# Substitutions in a nanobody against a bacterial cyclase

The target was a cyclase from Acidimicrobiaceae bacterium.

Target sequence: MVQRATQSIVVAAAPSAVYSVVVDFDRYCDWVSDLKRIEVIERDDDGRALEVAFRAAAFGRSTKYALRYDYSQAPESLSWHQTWGDVTETMNGSYRFTGSLEVTTIVTYDLEVALAVPVPQFIQARASSRIQRHALVELKTRVEALS

Starting nanobody sequence: DVQLVESGGGLVQAGGSLRLSCAASGFDFDFYNMYWGRQAPGKGREWVSGIKPNGVPIAYASSVKGRFTISRDNAKNTLYLQMNNLKPEDTALYYCVKKRSGYSPPPLLSDEYNYWGQGTQVTVSS

Predicted structure:
């Protein structure tokens, strides 16, 4: 059972400032409240984080997963797919950064999630939507605090 | 400090079974793929099998597929290799392997890109 959703938020910063926060994986535990641990597992030849492992609180428990990042459309967009997860079968997504006059950015967050265990669809959809909105709000807060 | 300690090797007759273990420490075991490699007498190192952090096997070398089963217990930081229907060709020093962080994708069999244990000897007599 796959849940797909798109949400957006307006951030009062240039697209480059937003992108810089998104790719600063070593600092994620400073501002992502549900994240307990992050580790860059593999870097590309340019030193960018290619695969990143996460331990986070979700669904009333600790969850672990790893995401593999695609920089082919960077810095305008960053996408990923899940390489493994303990409670998720799929966790693929993207950010798109659309700027206006280097003072604002619309961050568009596409997310596709499938749980490895059966959960009623309305519960999964509500939980996924809350997680997605929470991530966007925390990103906005972090970026704007740095400006 | 990454440490990988293999055990469970020994002398066994053809057709027999052994179970190898690898105790891991010095890193977050449950974030990393883990691998078994081996080196037969007078030959180079070769890949045997790998397993993802969630316990899903990555692959098996064609020479061992159907006879060997890789597994892991993340609560015990331990990697396993169940070896059934052993053949004299399986005689080798067996190694637990973890890839070094920071480079993608290195040759799997190089010391420059991998941590290797000391190995455990498996000897299969006819």
């Amino acid at each position: 059972m796959v849940q797909r959703a798109t949400q957006s938020i307006v951030v009062a910063a240039a697209p480059s400032a937003v992108y810089s926060v998104v790719v600063d994986f070593d600092r994620y535990c400073d501002w992502v409240s549900d994240l307990k641990r992050i580790e860059v597992i593999e870097r590309d030849d340019d030193g960018r984080a290619l695969e990143v492992a996460f331990r986070a609180a979700a669904f009333g428990r600790s969850t672990k997963y790893a995401l593999r990042y695609d920089y082919s459309q960077a810095p305008e967009s960053l996408s990923w797919h899940q390489t493994w997860g303990d409670v998720t079968e799929t966790m693929n997504g993207s950010y798109r950064f659309t700027g206006s006059l280097e003072v604002t950015t619309i961050v568009t967050y596409d997310l596709e999630v499938a749980l490895a265990v059966p959960v009623p669809q309305f519960i999964q959809a509500r939980a996924s939507s809350r997680i997605q909105r929470h991530a966007l709000v925390e990103l906005k807060t972090r970026v704007e605090a740095l400006s | 400090d990454v440490q990988l300690v293999e055990s469970g090797g020994g002398l066994v007759q053809a057709g027999g079974s052994l179970r190898l273990s690898c105790a891991a420490s010095g890193f977050d075991f449950d974030f990393y793929n883990m691998y078994w490699g081996r080196q037969a007498p007078g030959k180079g190192r070769e890949w045997v099998s790998g397993i993802k952090p969630n316990g899903v096997p990555i692959a098996y070398a064609s020479s061992v597929k159907g006879r060997f089963t890789i597994s892991r217990d993340n609560a015990k930081n331990t990697l396993y290799l169940q070896m059934n229907n052993l053949k004299p060709e399986d005689t080798a020093l067996y190694y637990c392997v973890k890839k070094r962080s920071g480079y993608s994708p290195p040759p799997l069999l190089s010391d420059e890109y991998n941590y290797w244990g000391q190995g455990t000897q498996v000897t299969v007599s006819s």

All structures and outcomes here were computed rather than measured, so read every effect on binding as a prediction.

1. The first candidate combined the binder substitutions F31M, K52T, G102Y and S104K. Its predicted binding was judged worse than that of the starting design, which remained the running best. In the binder's CDR1 loop, F31 had rested against target R37, E39, A53 and F54, while S104 in CDR3 had hydrogen-bonded to target E42. Binder K52 and G102 had only grazed the surface. The candidate could not be placed reliably on the target, and no single substitution could be blamed.

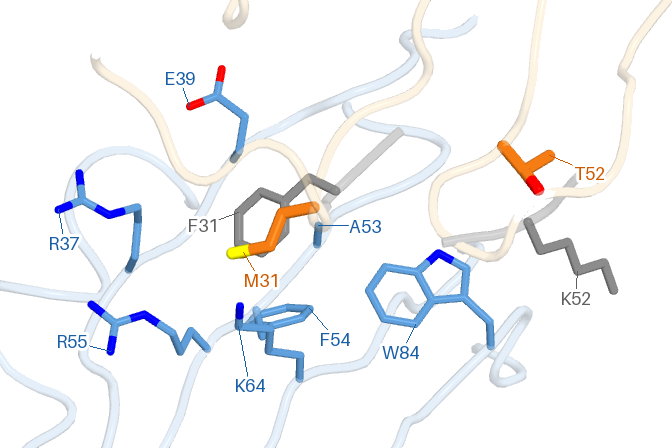
F31M and K52T, with old side chains in gray, new ones in orange, and target residues including R37, E39, F54 and W84 in blue. Here and below, any dashes link polar atoms that lie close in one sampled model; the description keeps to bonds found in a majority of the models.

2. The short version for K52T alone: likely worse binding. Binder K52, in CDR2, had made only light contact with target T83, yet with threonine no dependable binding pose emerged. That faint contact hardly explained the loss, although a short, branched side chain may have supported the loop less well.

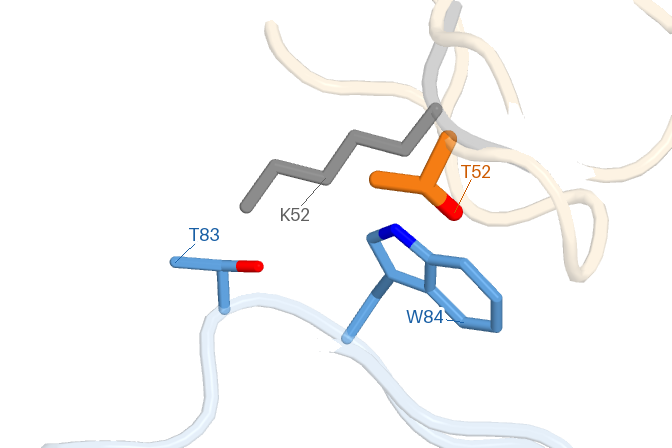
K52T beside target T83 and W84.

3. With E112K, computed binding came out about equal to the running best, and the substitution was set aside. It reversed a charge in CDR3, but neither glutamate nor lysine made lasting contact with the target.

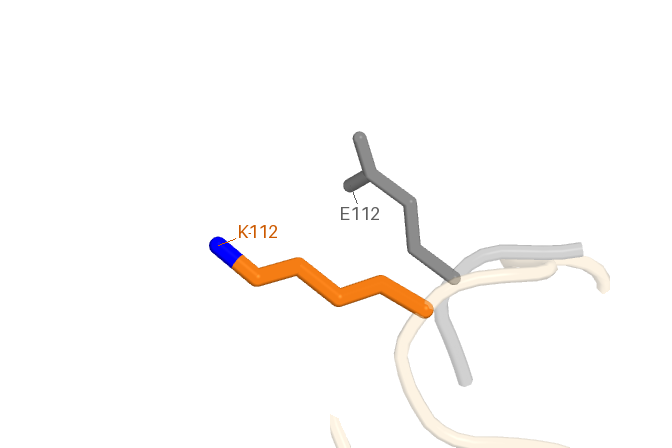
E112K, with no target residue near enough to draw.

4. For P53F, S101M, Y103K and S104Y together, the prediction in a word was worse. Binder P53 had lain against target W84, and S101, Y103 and S104 had bordered the target strand from I41 to R43. The candidate had no trustworthy pose. Large rings at binder positions 53 and 104 may have crowded the interface, but neither was tested alone.

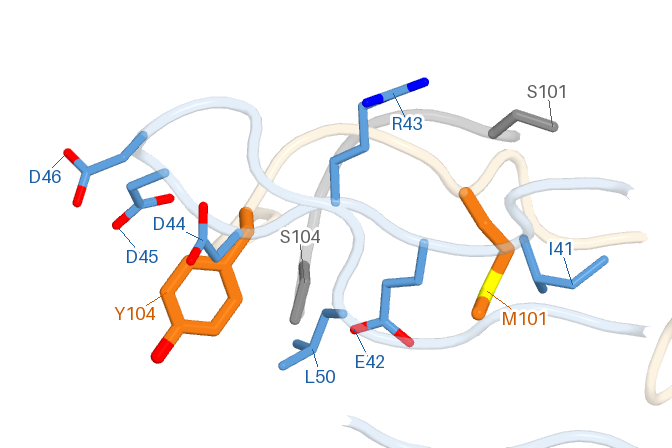
S104Y and S101M laid onto the earlier design's pose, near target I41, E42, R43 and D44.

5. After D30Q and F31D, modelled binding moved downward from the running best. Binder D30 had formed a salt bridge with target K64, which neutral glutamine could not reproduce. Aspartate at binder position 31 replaced a broad nonpolar ring with a negative charge, probably unwelcome beside target E39. Both explanations remained inferences, since the candidate's placement was uncertain.

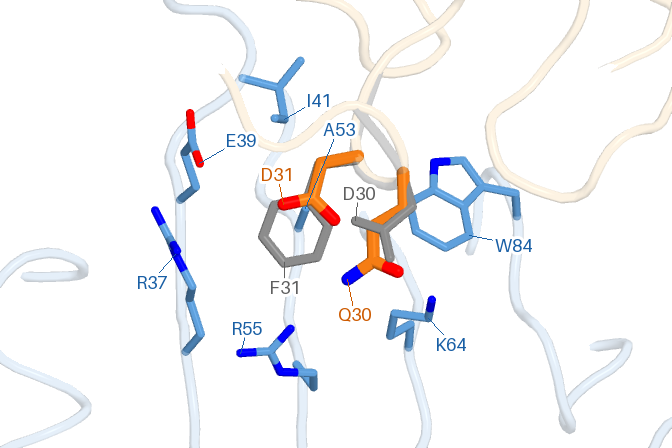
F31D and D30Q laid onto the earlier design's pose, with target residues including R37, E39 and K64.

6. P106S had this predicted consequence for complex formation: no real difference. Serine allows a backbone more freedom than proline, but neither residue engaged the target steadily from this CDR3 position. The starting design stayed the running best.

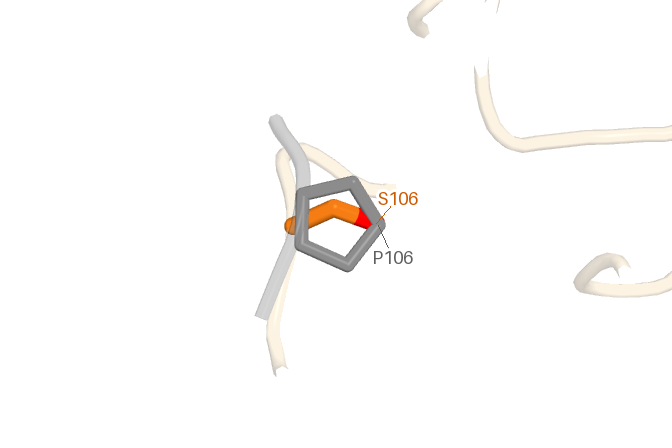
P106S, with no target residue within drawing distance.

7. The candidate pairing P106S with E112K was assessed against the running best, and its predicted binding was judged better. Neither position held a steady target contact before or after, but the pose shifted. Binder D28 gained salt bridges with target R55 and K64 and no longer sat close to the like charge of target E39. Binder F31 reached target I38, while binder Y32 lost its hydrogen bond to target E39 and its packing against I41. Each substitution had been neutral alone, so the pair presumably acted indirectly, perhaps through the shape of CDR3. Both were carried forward.

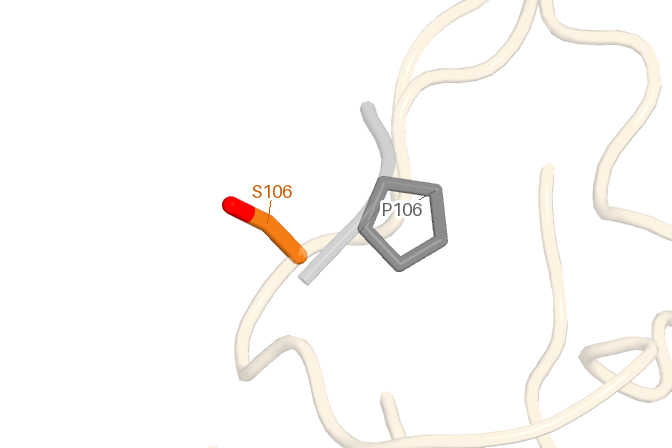
P106S, with the old binder laid onto the new pose and no target residue close enough to show.

8. The short version for D28S: likely better binding. The binder's aspartate had formed salt bridges with target R37, R55 and K64, whereas serine hydrogen-bonded to R37 and E39. A hydroxyl can both donate and accept hydrogen bonds, which may have suited this patch of mixed charge. The pose shifted again: binder D30 gained a salt bridge with target R37, and binder Y32 recovered its bond to target E39 and its packing against I41. In exchange, binder F31 left target I38, and binder N33 lost its contacts with target I41. The benefit may thus have come from the wider rearrangement. D28S joined the running best.

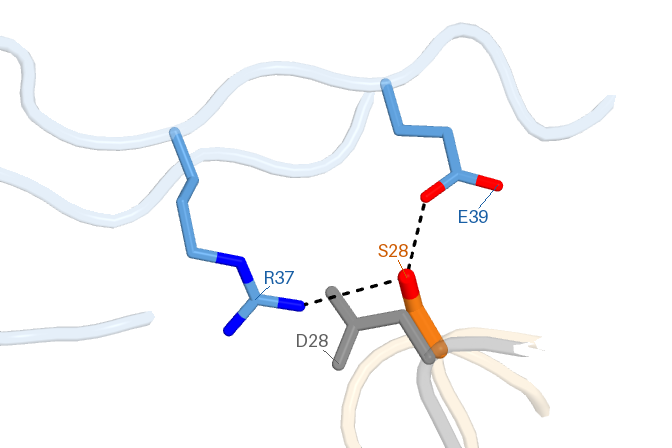
D28S near target R37 and E39, with the old binder laid onto the new pose.

9. With D30Y, F31M, Y32V and P53V, predicted binding came out far weaker than for the running best. All four replaced binder residues had touched the target: D30 through salt bridges to R37 and K64, F31 through broad packing, Y32 at E39 and I41, and P53 at W84. No convincing pose remained. Giving up a charge and two well-seated rings at once probably removed too much of the CDR1 interface.

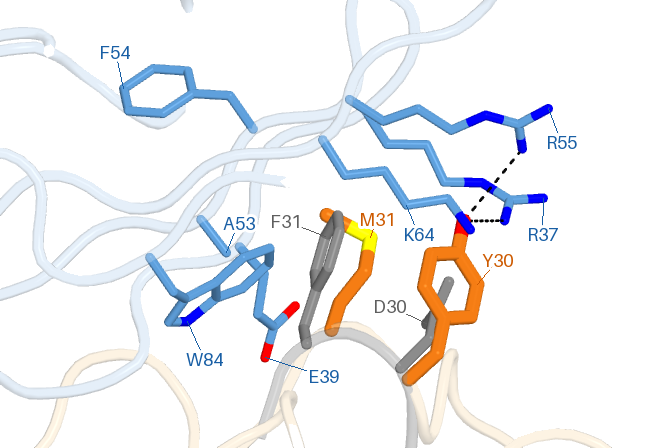
F31M and D30Y among target residues including R37, E39, F54 and K64.

10. Summed up in brief, the prediction for F31Y was far worse. The binder's tyrosine still lay against target R37, E39, A53 and W84, but it lost the contacts that phenylalanine had made with F54 and K64. The two side chains differ by just a hydroxyl, which suggested that this site had little room for a polar tip, or no good hydrogen-bonding partner for it.

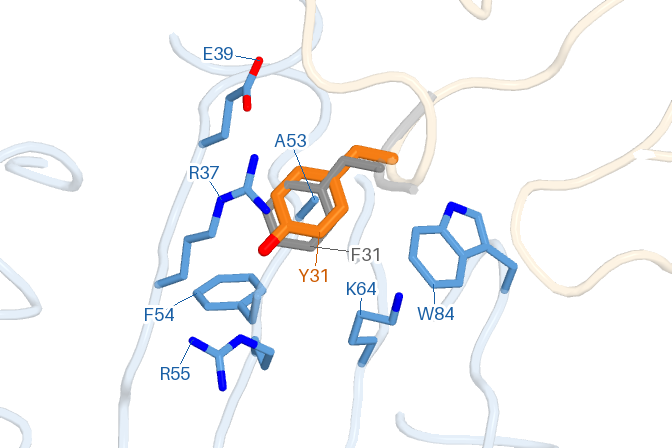
F31Y with target R37, E39, A53, F54, R55, K64 and W84.

11. After N54G, K99R, G102D and P105R, modelled binding moved sharply downward. Binder N54 had leaned on target W84 and hydrogen-bonded to the backbone of G85, and glycine kept neither contact. Binder positions 99 and 105 lost their glancing contacts with target E42, while D102 merely brushed target R43. Binder S101 gained packing against target I41 and a backbone hydrogen bond with R43, evidently without making up the difference. The lost CDR2 contacts were a plausible cause, though not an isolated one.

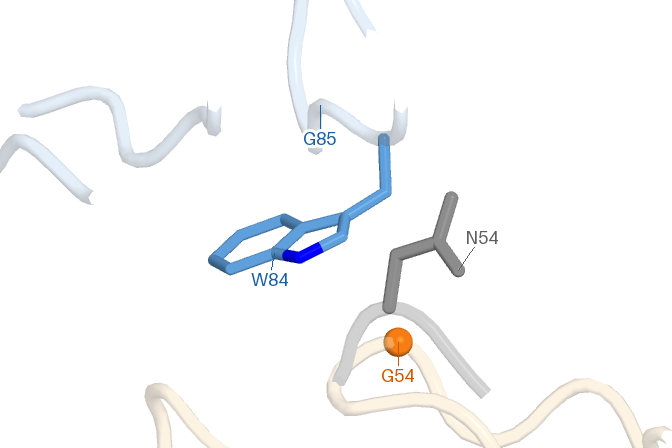
N54G beside target W84 and G85.

12. S28Y, G102D, P107G and L108D had this predicted consequence for complex formation: a gain. Binder position 28 traded serine's hydrogen bonds for packing against target R37 and a hydrogen bond to R55. Tyrosine plausibly suited these arginines, offering a ring to one and a hydroxyl to the other. Binder D102 only skimmed target R43, and positions 107 and 108 still had no steady contact. Elsewhere, binder D30 settled against target K64, F31 regained target I38, and S101 formed a backbone hydrogen bond with target R43. Binder D30 lost its salt bridge to target R37, and Y32 its packing against target E39. All four substitutions were carried forward, and none could be credited individually.

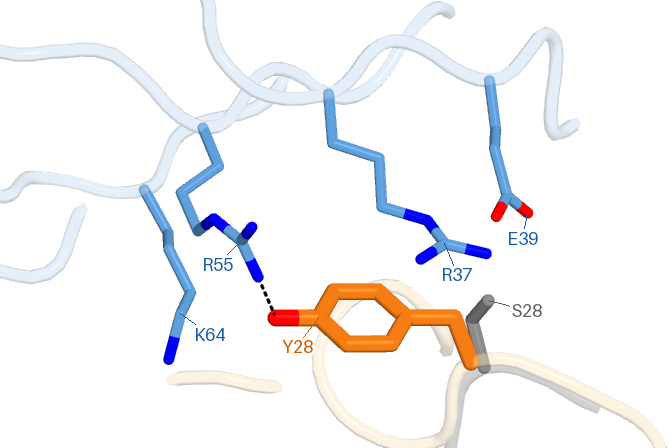
S28Y with target R37, E39, R55 and K64.

13. The candidate with Y28W, D30E, Y32F and P53D was compared with the running best, and its predicted binding was judged far worse. It lacked the hydroxyls of binder Y28 and Y32, residues that had hydrogen-bonded to target R55 and E39, respectively. It also lengthened the acid paired with target K64 and put a charge where proline had met target W84. Without a reliable pose, these possible costs could not be separated.

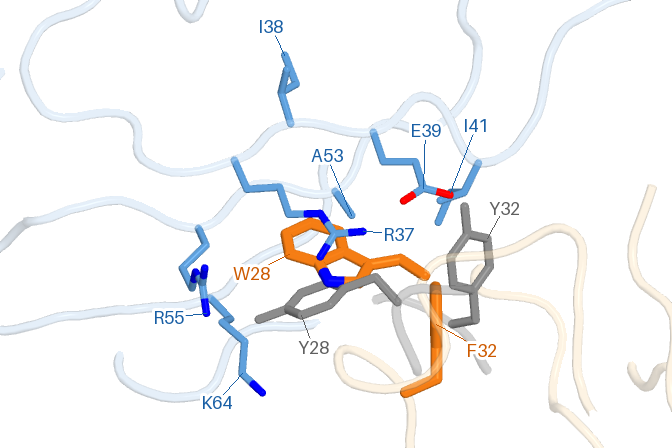
Y28W and Y32F near target residues including R37, E39, I41 and R55.

14. The short version for P53Y with Y103L: likely much worse binding. In the running best, binder Y103 shared a backbone hydrogen bond with target R43 and lay against D44 and D45. Leucine may have covered that loop poorly, or tyrosine at binder position 53 may have been too bulky beside target W84. The modelled complex was too uncertain to tell.

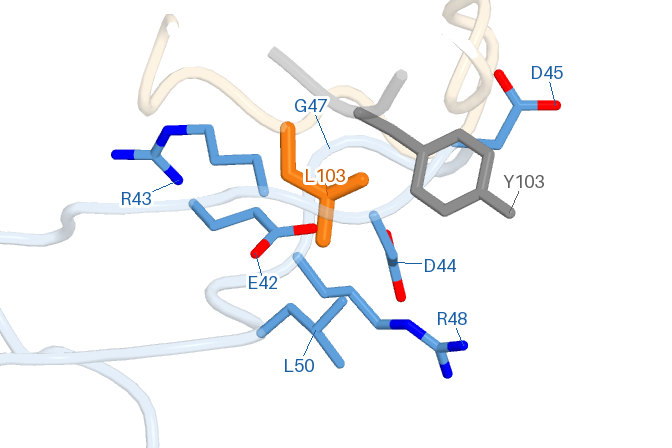
Y103L laid onto the earlier design's pose, near target residues including R43, D44 and D45.

15. With Y28P, F31D, D102G and Y103F, expected binding came out far weaker than for the running best, and no credible pose was found. Binder F31 had contacted target R37, I38, E39, A53, F54, R55 and K64, so losing it along with the Y28 ring seemed the likeliest cause. The two CDR3 substitutions, near target R43, could also have contributed.

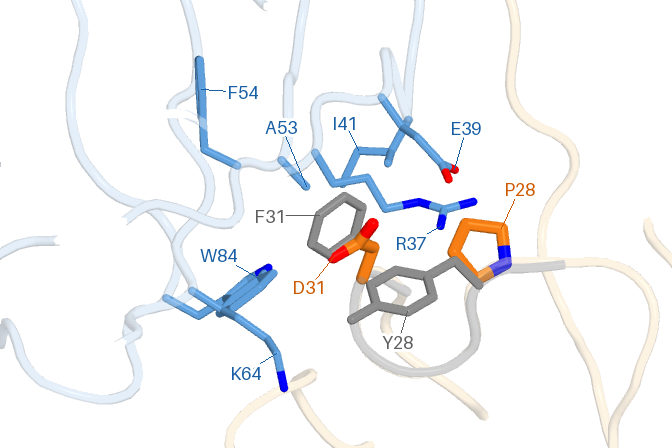
F31D and Y28P laid onto the earlier design's pose, with target residues including R37, E39, F54 and K64.

16. For Y32W, P53R, N54T and Y103G, the prediction in two words was far worse. The substitutions altered the binder's partners for target E39 and I41, for W84 and G85, and for R43 to D45, and the candidate found no secure position. Glycine can still make backbone hydrogen bonds, but its flexibility and missing ring may have loosened CDR3, one of several possible causes.

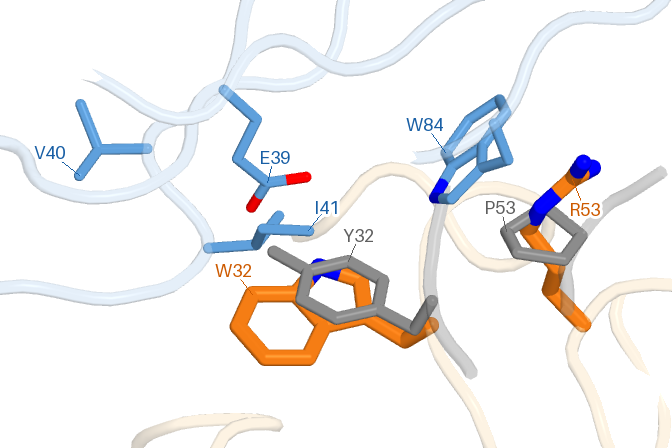
Y32W and P53R with target E39, V40, I41 and W84.

The best design overall was candidate 12, which differed from the start by D28Y, G102D, P106S, P107G, L108D and E112K. It was predicted to bind far better than the starting nanobody, and its interface was modelled with confidence.

Final sequence: DVQLVESGGGLVQAGGSLRLSCAASGFYFDFYNMYWGRQAPGKGREWVSGIKPNGVPIAYASSVKGRFTISRDNAKNTLYLQMNNLKPEDTALYYCVKKRSDYSPSGDLSDKYNYWGQGTQVTVSS

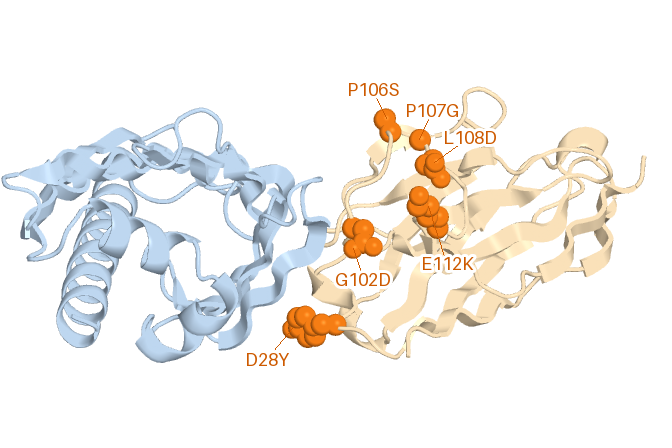
The final complex, with the target in pale blue, the binder in pale orange, and side chains that differ from the start as orange spheres.

Against this target, the predictions favored a CDR1 built around phenylalanine at binder position 31, spanning the target strands that carry R37 to E39 and A53 to R55. Even tyrosine was a poor replacement. Around it, they favored the acidic D30 for target K64 and the ring and hydroxyl of Y32 for target I41 and E39. At binder position 28, a neutral hydrogen-bonding side chain appeared preferable: serine beat aspartate directly, and tyrosine was part of the best combination.

In CDR2, the favored binder kept the compact P53 against target W84, with the polar K52 and N54 bonding to the target backbone at T83 and G85. In CDR3, S101 and Y103 bonded to the target backbone along I41 to R43, with Y103 also covering target D44 and D45. The predictions argued against threonine at binder position 52 and against replacing several contact residues at once, although positions 30, 32, 53, 54, 101 and 103 were only ever changed in groups. They left the most room at position 28 and at CDR3 positions with little or no target contact, where two substitutions that were neutral separately helped together.